Client: What is the target, and how does the starting design sit on it?

Consultant: The target is a two-component response regulator from an unclassified Synechococcus, possibly just one domain of it.

Target sequence: MLSCDSIQSTKAALMSANPILIVDDDPRIRSALQVELDELGISSCFFDNAFDLIDYASANPSAGIFVDLLLPQMNGIDCVKRLRLLGYKGCVFVCTSLCDGDIKKQALDAGATDYFVKSDLFNDLEKIVSSCFVSA

Starting design, a 78-residue minibinder: NPDQELSEALVKRANQIFVQMVDGQQELAPEALRDLRTAMRLARGNPARRRSVRRVARNLAIVMSPEDQAEARRIMAQ

Co-folded model of the target and the binder:
């Protein structure tokens, strides 16, 4: 885990706020997302590899997971499969630089909640993250 | 409002360029800077739109050359 940041009030954190988990091996992407999530007041934890993310998610509550498709050693689709096999029930989104219908289908078949191109994630960050907090 | 719509579209395109530059397409930096300058001008008098332009300018600065970073930062200062 490269960082875990919570800027929510103590009372809100105790009652509702679990962090959004994000794995992307590019530090520039992680830095950009961290700053924007901090500005939105959304608690987040960042990882540079799928194994550390899976270990954390297995041991700790989380509001949802964003997984980069292209990761070293274990790609994002395999990460989703592993999370679902281990019983993770929250929202899991696969993110990538490329719009590819075959990859979207593979991600959804693996158990992902949805698939986003990274530019759309940056354009609609608050909306997309808010869907994790409103899960029924 | 056509100015608001164009400013928003330019911000969205600049976020696309940011991701493309992370992937190695550094030649796109001049287009991104043109988009930012225009988006900021069109956002005159609209603090929320200006904040959006600053956000994408900050993202782009992460991946730009030092010279282009300086221009992005000048845009953010507006």
């Amino acid at each position: 885990m490269l960082s875990c940041d919570s800027i929510q009030s103590t009372k809100a954190a105790l009652m509702s706020a679990n962090p959004i988990l994000i794995v992307d091996d590019d530090p520039r992407i992680r830095s950009a997302l961290q700053v924007e999530l901090d500005e939105l007041g959304i608690s987040s934890c960042f990882f540079d590899n799928a194994f550390d993310l899976i270990d954390y998610a297995s041991a700790n509550p989380s509001a949802g997971i964003f997984v980069d498709l292209l990761l070293p050693q274990m790609n994002g689709i395999d990460c989703v499969k592993r999370l679902r096999l281990l019983g993770y029930k929250g929202c899991v989104f696969v993110c990538t630089s490329l719009c590819d219908g075959d990859i979207k289908k593979q991600a959804l078949d693996a158990g992902a909640t949805d698939y986003f191109v990274k530019s759309d994630l940056f354009n609609d960050l608050e909306k997309i993250v808010s869907s994790c907090f409103v899960s029924a | 409002n056509p100015d608001q719509e164009l400013s928003e579209a330019l911000v969205k395109r600049a976020n696309q360029i940011f991701v493309q530059m992370v992937d190695g397409q550094q030649e796109l930096a001049p287009e991104a800077l043109r988009d930012l300058r225009t988006a900021m001008r069109l956002a005159r008098g609209n603090p929320a739109r200006r904040r959006s332009v600053r956000r994408v300018a900050r993202n782009l600065a992460i991946v730009m050359s030092p010279e282009d970073q300086a221009e992005a930062r000048r845009i953010m200062a507006q």

The binder's helix 1 lays F18, V19 and V22 over a patch including target I29 and F122, while N15 and D23 hydrogen-bond to target N123 and S97. On its helix 3, I62 rests against target R28 and A32, and R55, R58 and N59 face the target's acidic E36 and E39. All structures and outcomes here are computed, with each design judged at its predicted interface, and none is measured.

Client: What happens with F18W and R58M?

Consultant: Predicted affinity falls sharply, and no reliable pose emerges. Tryptophan may crowd the space F18 fills between target I29, A32 and F122, and methionine cannot keep R58's salt bridge to target E39.

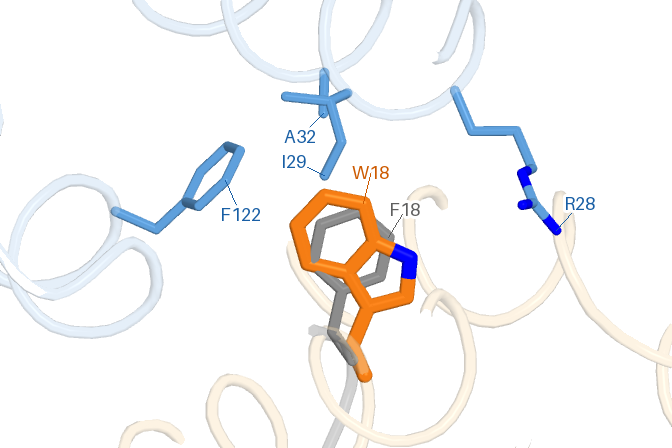
F18W near target I29, A32 and F122, with the old side chain gray, the new one orange and target residues blue. These views use one predicted model apiece and draw its polar contacts as dashes; the discussion ignores those that don't recur across predictions.

Client: And K12H with R55I?

Consultant: This is a much poorer predicted binder. H12 stays against target N123, adding a backbone hydrogen bond. I55 touches target E36 and E39, but R58's salt bridge disappears. A hydrocarbon side chain may be an awkward neighbour for those acids.

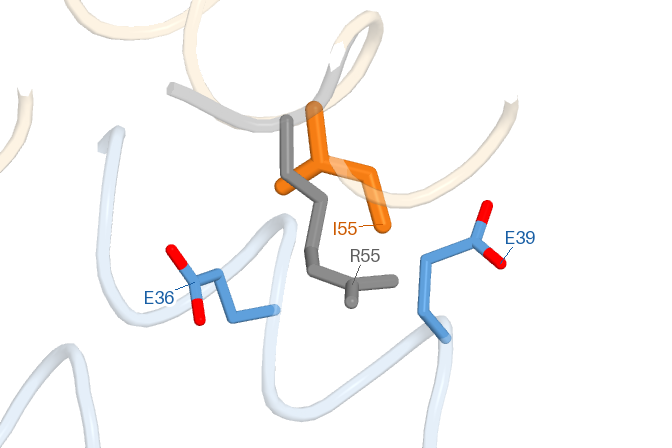
R55I beside target E36 and E39.

Client: How do F18T, V19Y and V22D fare?

Consultant: They are predicted to diminish binding greatly, leaving the pose uncertain. Helix 1's hydrophobic cluster loses a ring at 18, gains bulk at 19 and acquires a negative charge at 22, where valine touches the target's own acidic D26.

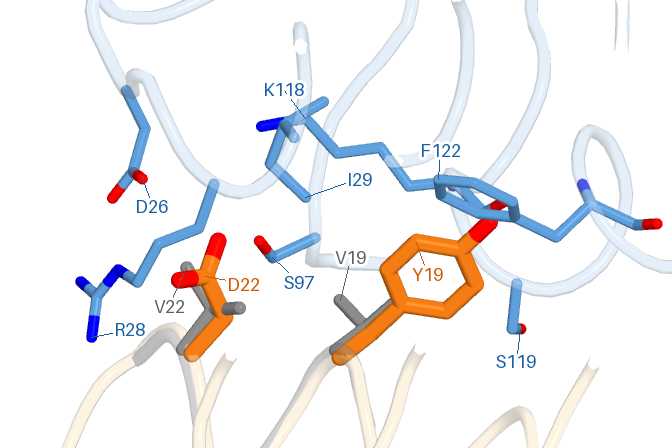
V19Y and V22D overlaid on the earlier pose, near target D26, I29, S97 and F122.

Client: What about D35N and I62L?

Consultant: Predicted affinity rises, and this design becomes the current lead. Binder position 35, on helix 2, has no lasting target contact either way. L62 meets target R28 and A32 just as isoleucine does. Leucine's shape or greater helix preference might help, but the contacts don't explain the gain.

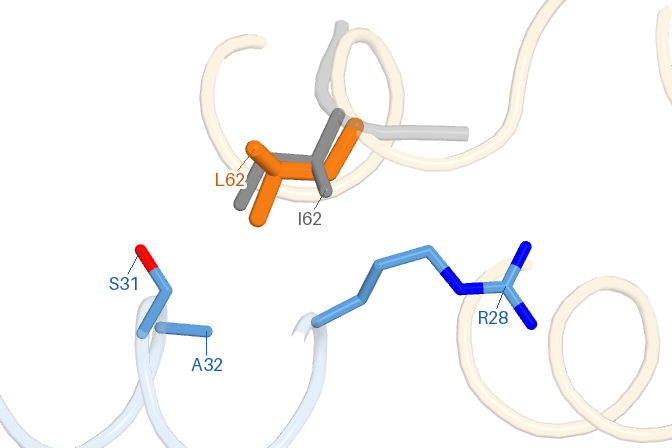
I62L beside target R28, S31 and A32.

Client: From that lead, what do F18Y and L62N do?

Consultant: They make a far poorer predicted binder. Y18 keeps target I29 and F122 but loses A32, and the polar N62 makes no stable contact. R58 also leaves target V35, suggesting a looser hold along that target helix.

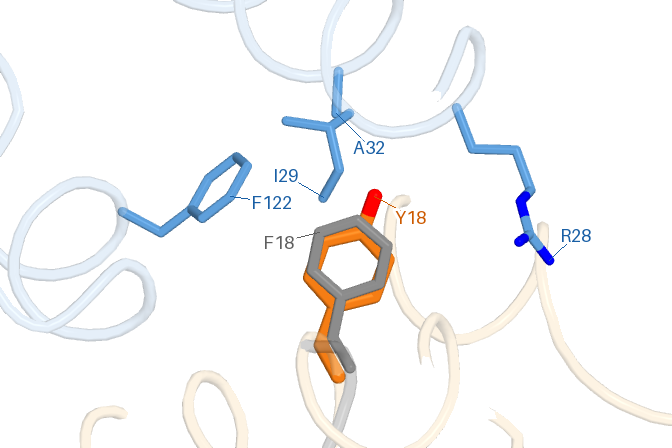
F18Y among target I29, A32 and F122.

Client: And V22Y, A57Y and L62V?

Consultant: Predicted affinity falls steeply, with no dependable pose. Tyrosine may be too large for V22's spot against target D26 and I29, while valine shortens the reach of 62. Binder A57, on helix 3, has no regular target contact to lose.

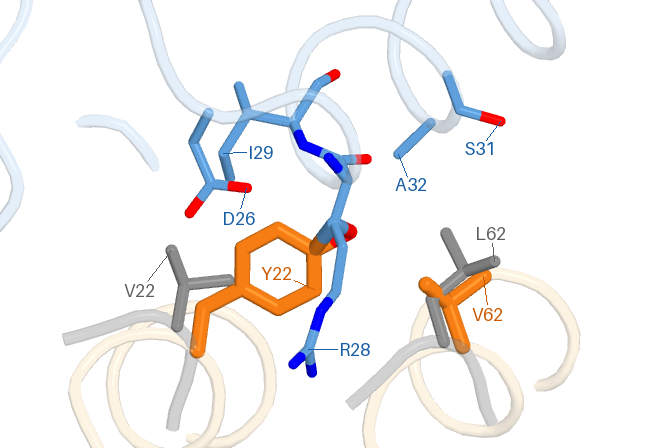
V22Y and L62V near target D26, R28, I29 and A32.

Client: How about Q16R with R58I?

Consultant: The pair is predicted to diminish binding considerably. R16 rests on target S119 as glutamine does, but I58 gives up target V35 and E39, and N59 loses its hydrogen bond to target E36. R55 forms salt bridges to both acids, apparently without compensating.

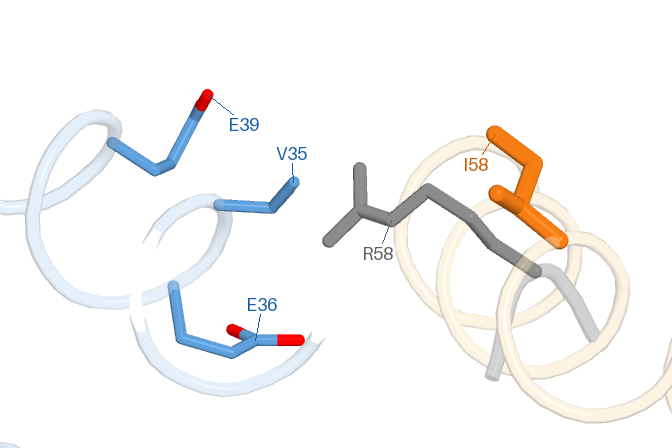
R58I near target V35, E36 and E39.

Client: What comes of F18M and L62I?

Consultant: A large fall in predicted affinity. M18 retains only target F122, whereas phenylalanine's ring also spans I29 and A32. The restored I62 touches target R28, S31 and A32, so the thinner packing at 18 is a plausible cause, though it isn't isolated.

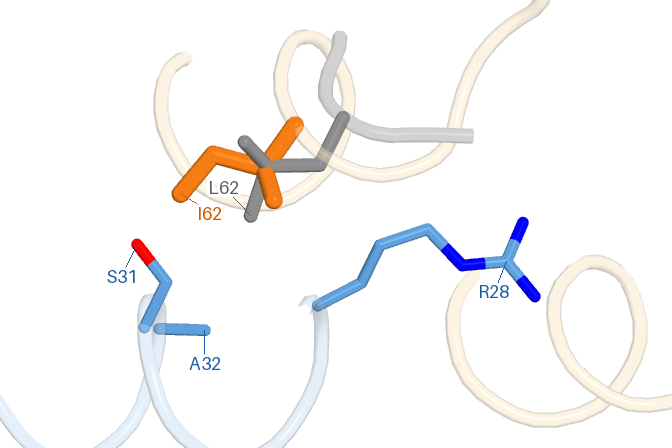
L62I against target R28, S31 and A32.

Client: And N15D with L62R?

Consultant: This is a much poorer predicted binder, with no trustworthy pose. Aspartate lacks the amide with which N15 can donate a hydrogen bond to target N123, and R62 may bring like charges together at target R28.

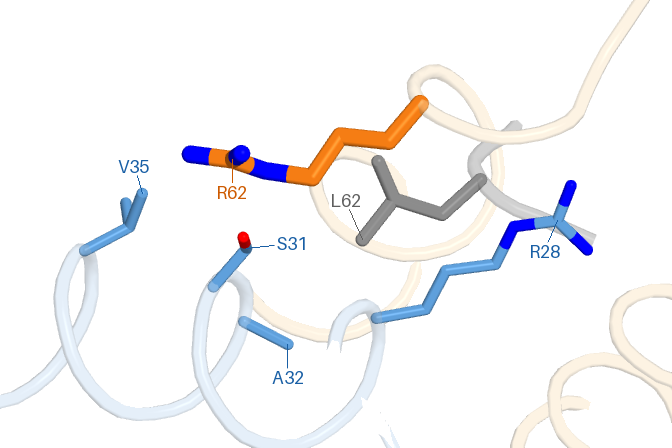
L62R near target R28, S31, A32 and V35.

Client: What do Q16E and L62A give?

Consultant: Predicted affinity falls a long way. E16 still lies on target S119, but A62 only grazes target R28, probably being too short to replace leucine's packing. N59's hydrogen bond to target E36 goes too.

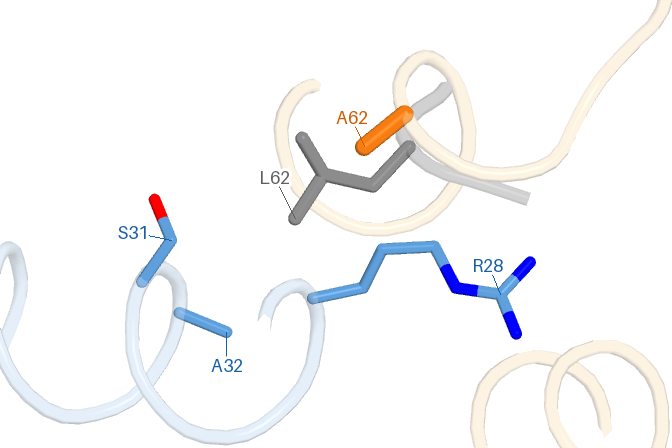
L62A facing target R28, S31 and A32.

Client: How do K12R, R58V and L62M compare?

Consultant: Together they are predicted to diminish binding. R12 gains hydrogen bonds to target N123 and a salt bridge to target D124. However, V58 loses hold of the target, M62 trades target A32 for S31, and V22 and N59 lose their hydrogen bonds. Gains at the edge seem not to cover these losses.

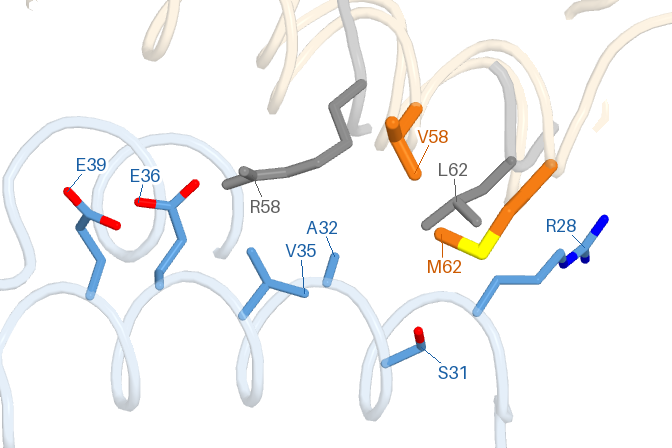
L62M and R58V along target R28, A32, V35 and E39.

Client: And K12E, R58Y and L62A?

Consultant: Predicted affinity falls heavily, and the binder cannot be placed with confidence. Two positive charges vanish near acidic target residues, D124 and E39, and alanine offers little to pack against target A32. Any of these could contribute.

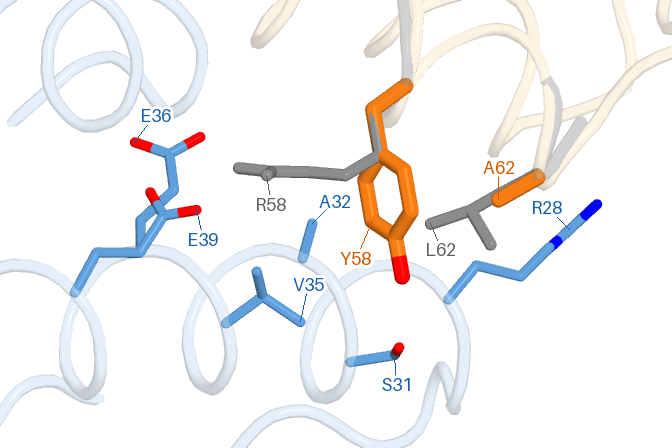
R58Y and L62A overlaid on the earlier pose, near target R28, A32, V35 and E39.

Client: What about K12E, N15T and L62R?

Consultant: That design is a far poorer predicted binder, which its contacts don't explain. E12 and T15 both keep target N123, T15 adds target S119 and F122, and R62 lies against target R28, S31 and A32. Repulsion, between E12 and target D124 or R62 and target R28, is one possibility.

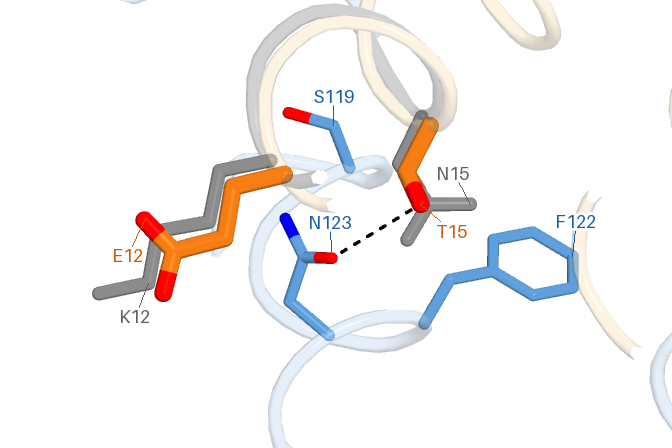
N15T and K12E near target S119, F122 and N123.

Client: How does N15H with R58Q do?

Consultant: Predicted affinity falls. H15 preserves the hydrogen bond to target N123 and reaches target F122, but the neutral Q58 merely brushes target V35. Binder R51 takes over the salt bridge to target E39, yet V22 loses target D26 and its hydrogen bond to R28, and L62 leaves target A32, suggesting a shifted fit.

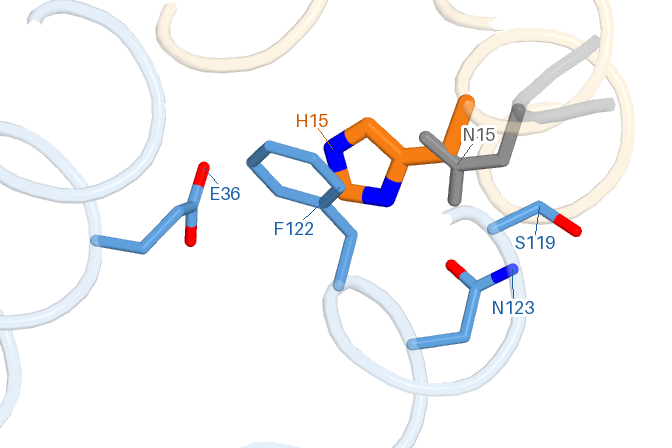
N15H near target E36, S119, F122 and N123.

Client: And V22I with L62V?

Consultant: These are predicted to diminish binding markedly. I22 touches target R28 and I29 but loses D26 and the backbone hydrogen bond to R28, while V62 no longer reaches target A32. Even similar hydrophobic residues seem not to be interchangeable here.

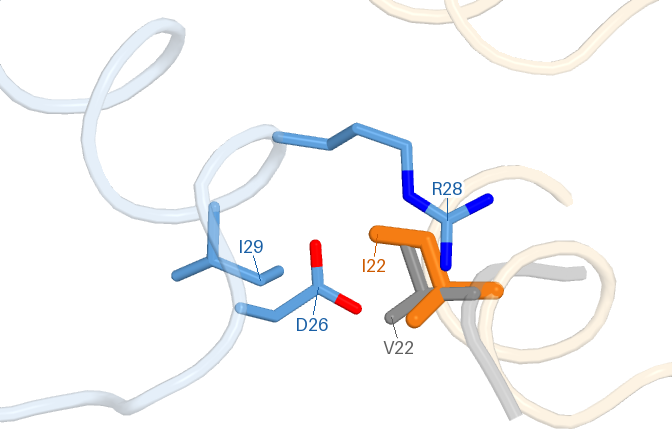
V22I beside target D26, R28 and I29.

Client: What do Q20A, R51Y and Q69R do?

Consultant: They are predicted to boost binding, so this becomes the current lead. Binder positions 20 (helix 1) and 69 (helix 4) stay clear of the target. On helix 3, Y51 hydrogen-bonds to target E39, where R51 has no consistent contact. R55 gains a salt bridge to target E36 and a hydrogen bond to the backbone of target F122, which N15 now also touches. This richer polar network may explain the gain, though no single substitution can be credited.

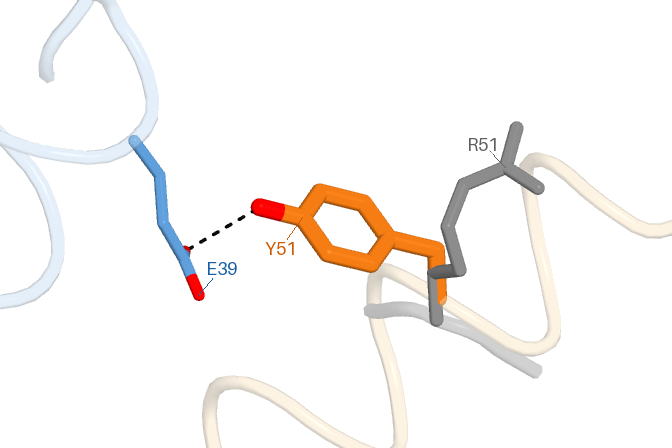
R51Y beside target E39.

Client: Which design comes out best overall?

Consultant: The one carrying D35N and I62L plus Q20A, R51Y and Q69R. It is a far better predicted binder than the start, with a confidently modelled interface.

Final design: NPDQELSEALVKRANQIFVAMVDGQQELAPEALRNLRTAMRLARGNPARRYSVRRVARNLALVMSPEDRAEARRIMAQ

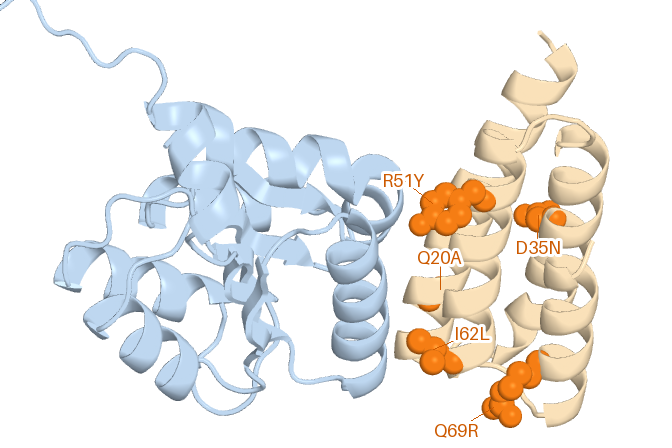
The whole final complex, with the target pale blue, the binder pale orange and side chains that differ from the start as orange spheres.

Client: So what does this target want from a binder?

Consultant: The predictions favor a closely fitted hydrophobic centre: phenylalanine at binder position 18 spanning target I29, A32 and F122, compact valines at 19 and 22, and leucine at 62 against target A32. Around it, they favor polar partners: N15 for target N123, D23 for target S97, and Y51, R55, R58 and N59 for target E36 and E39.

They disfavor replacing F18, enlarging V22, putting small, polar or charged residues at 62, and removing the arginine at 58. Since substitutions always come in groups, these preferences are inferences, but new contacts at the edge do not appear to make up for a disturbed centre.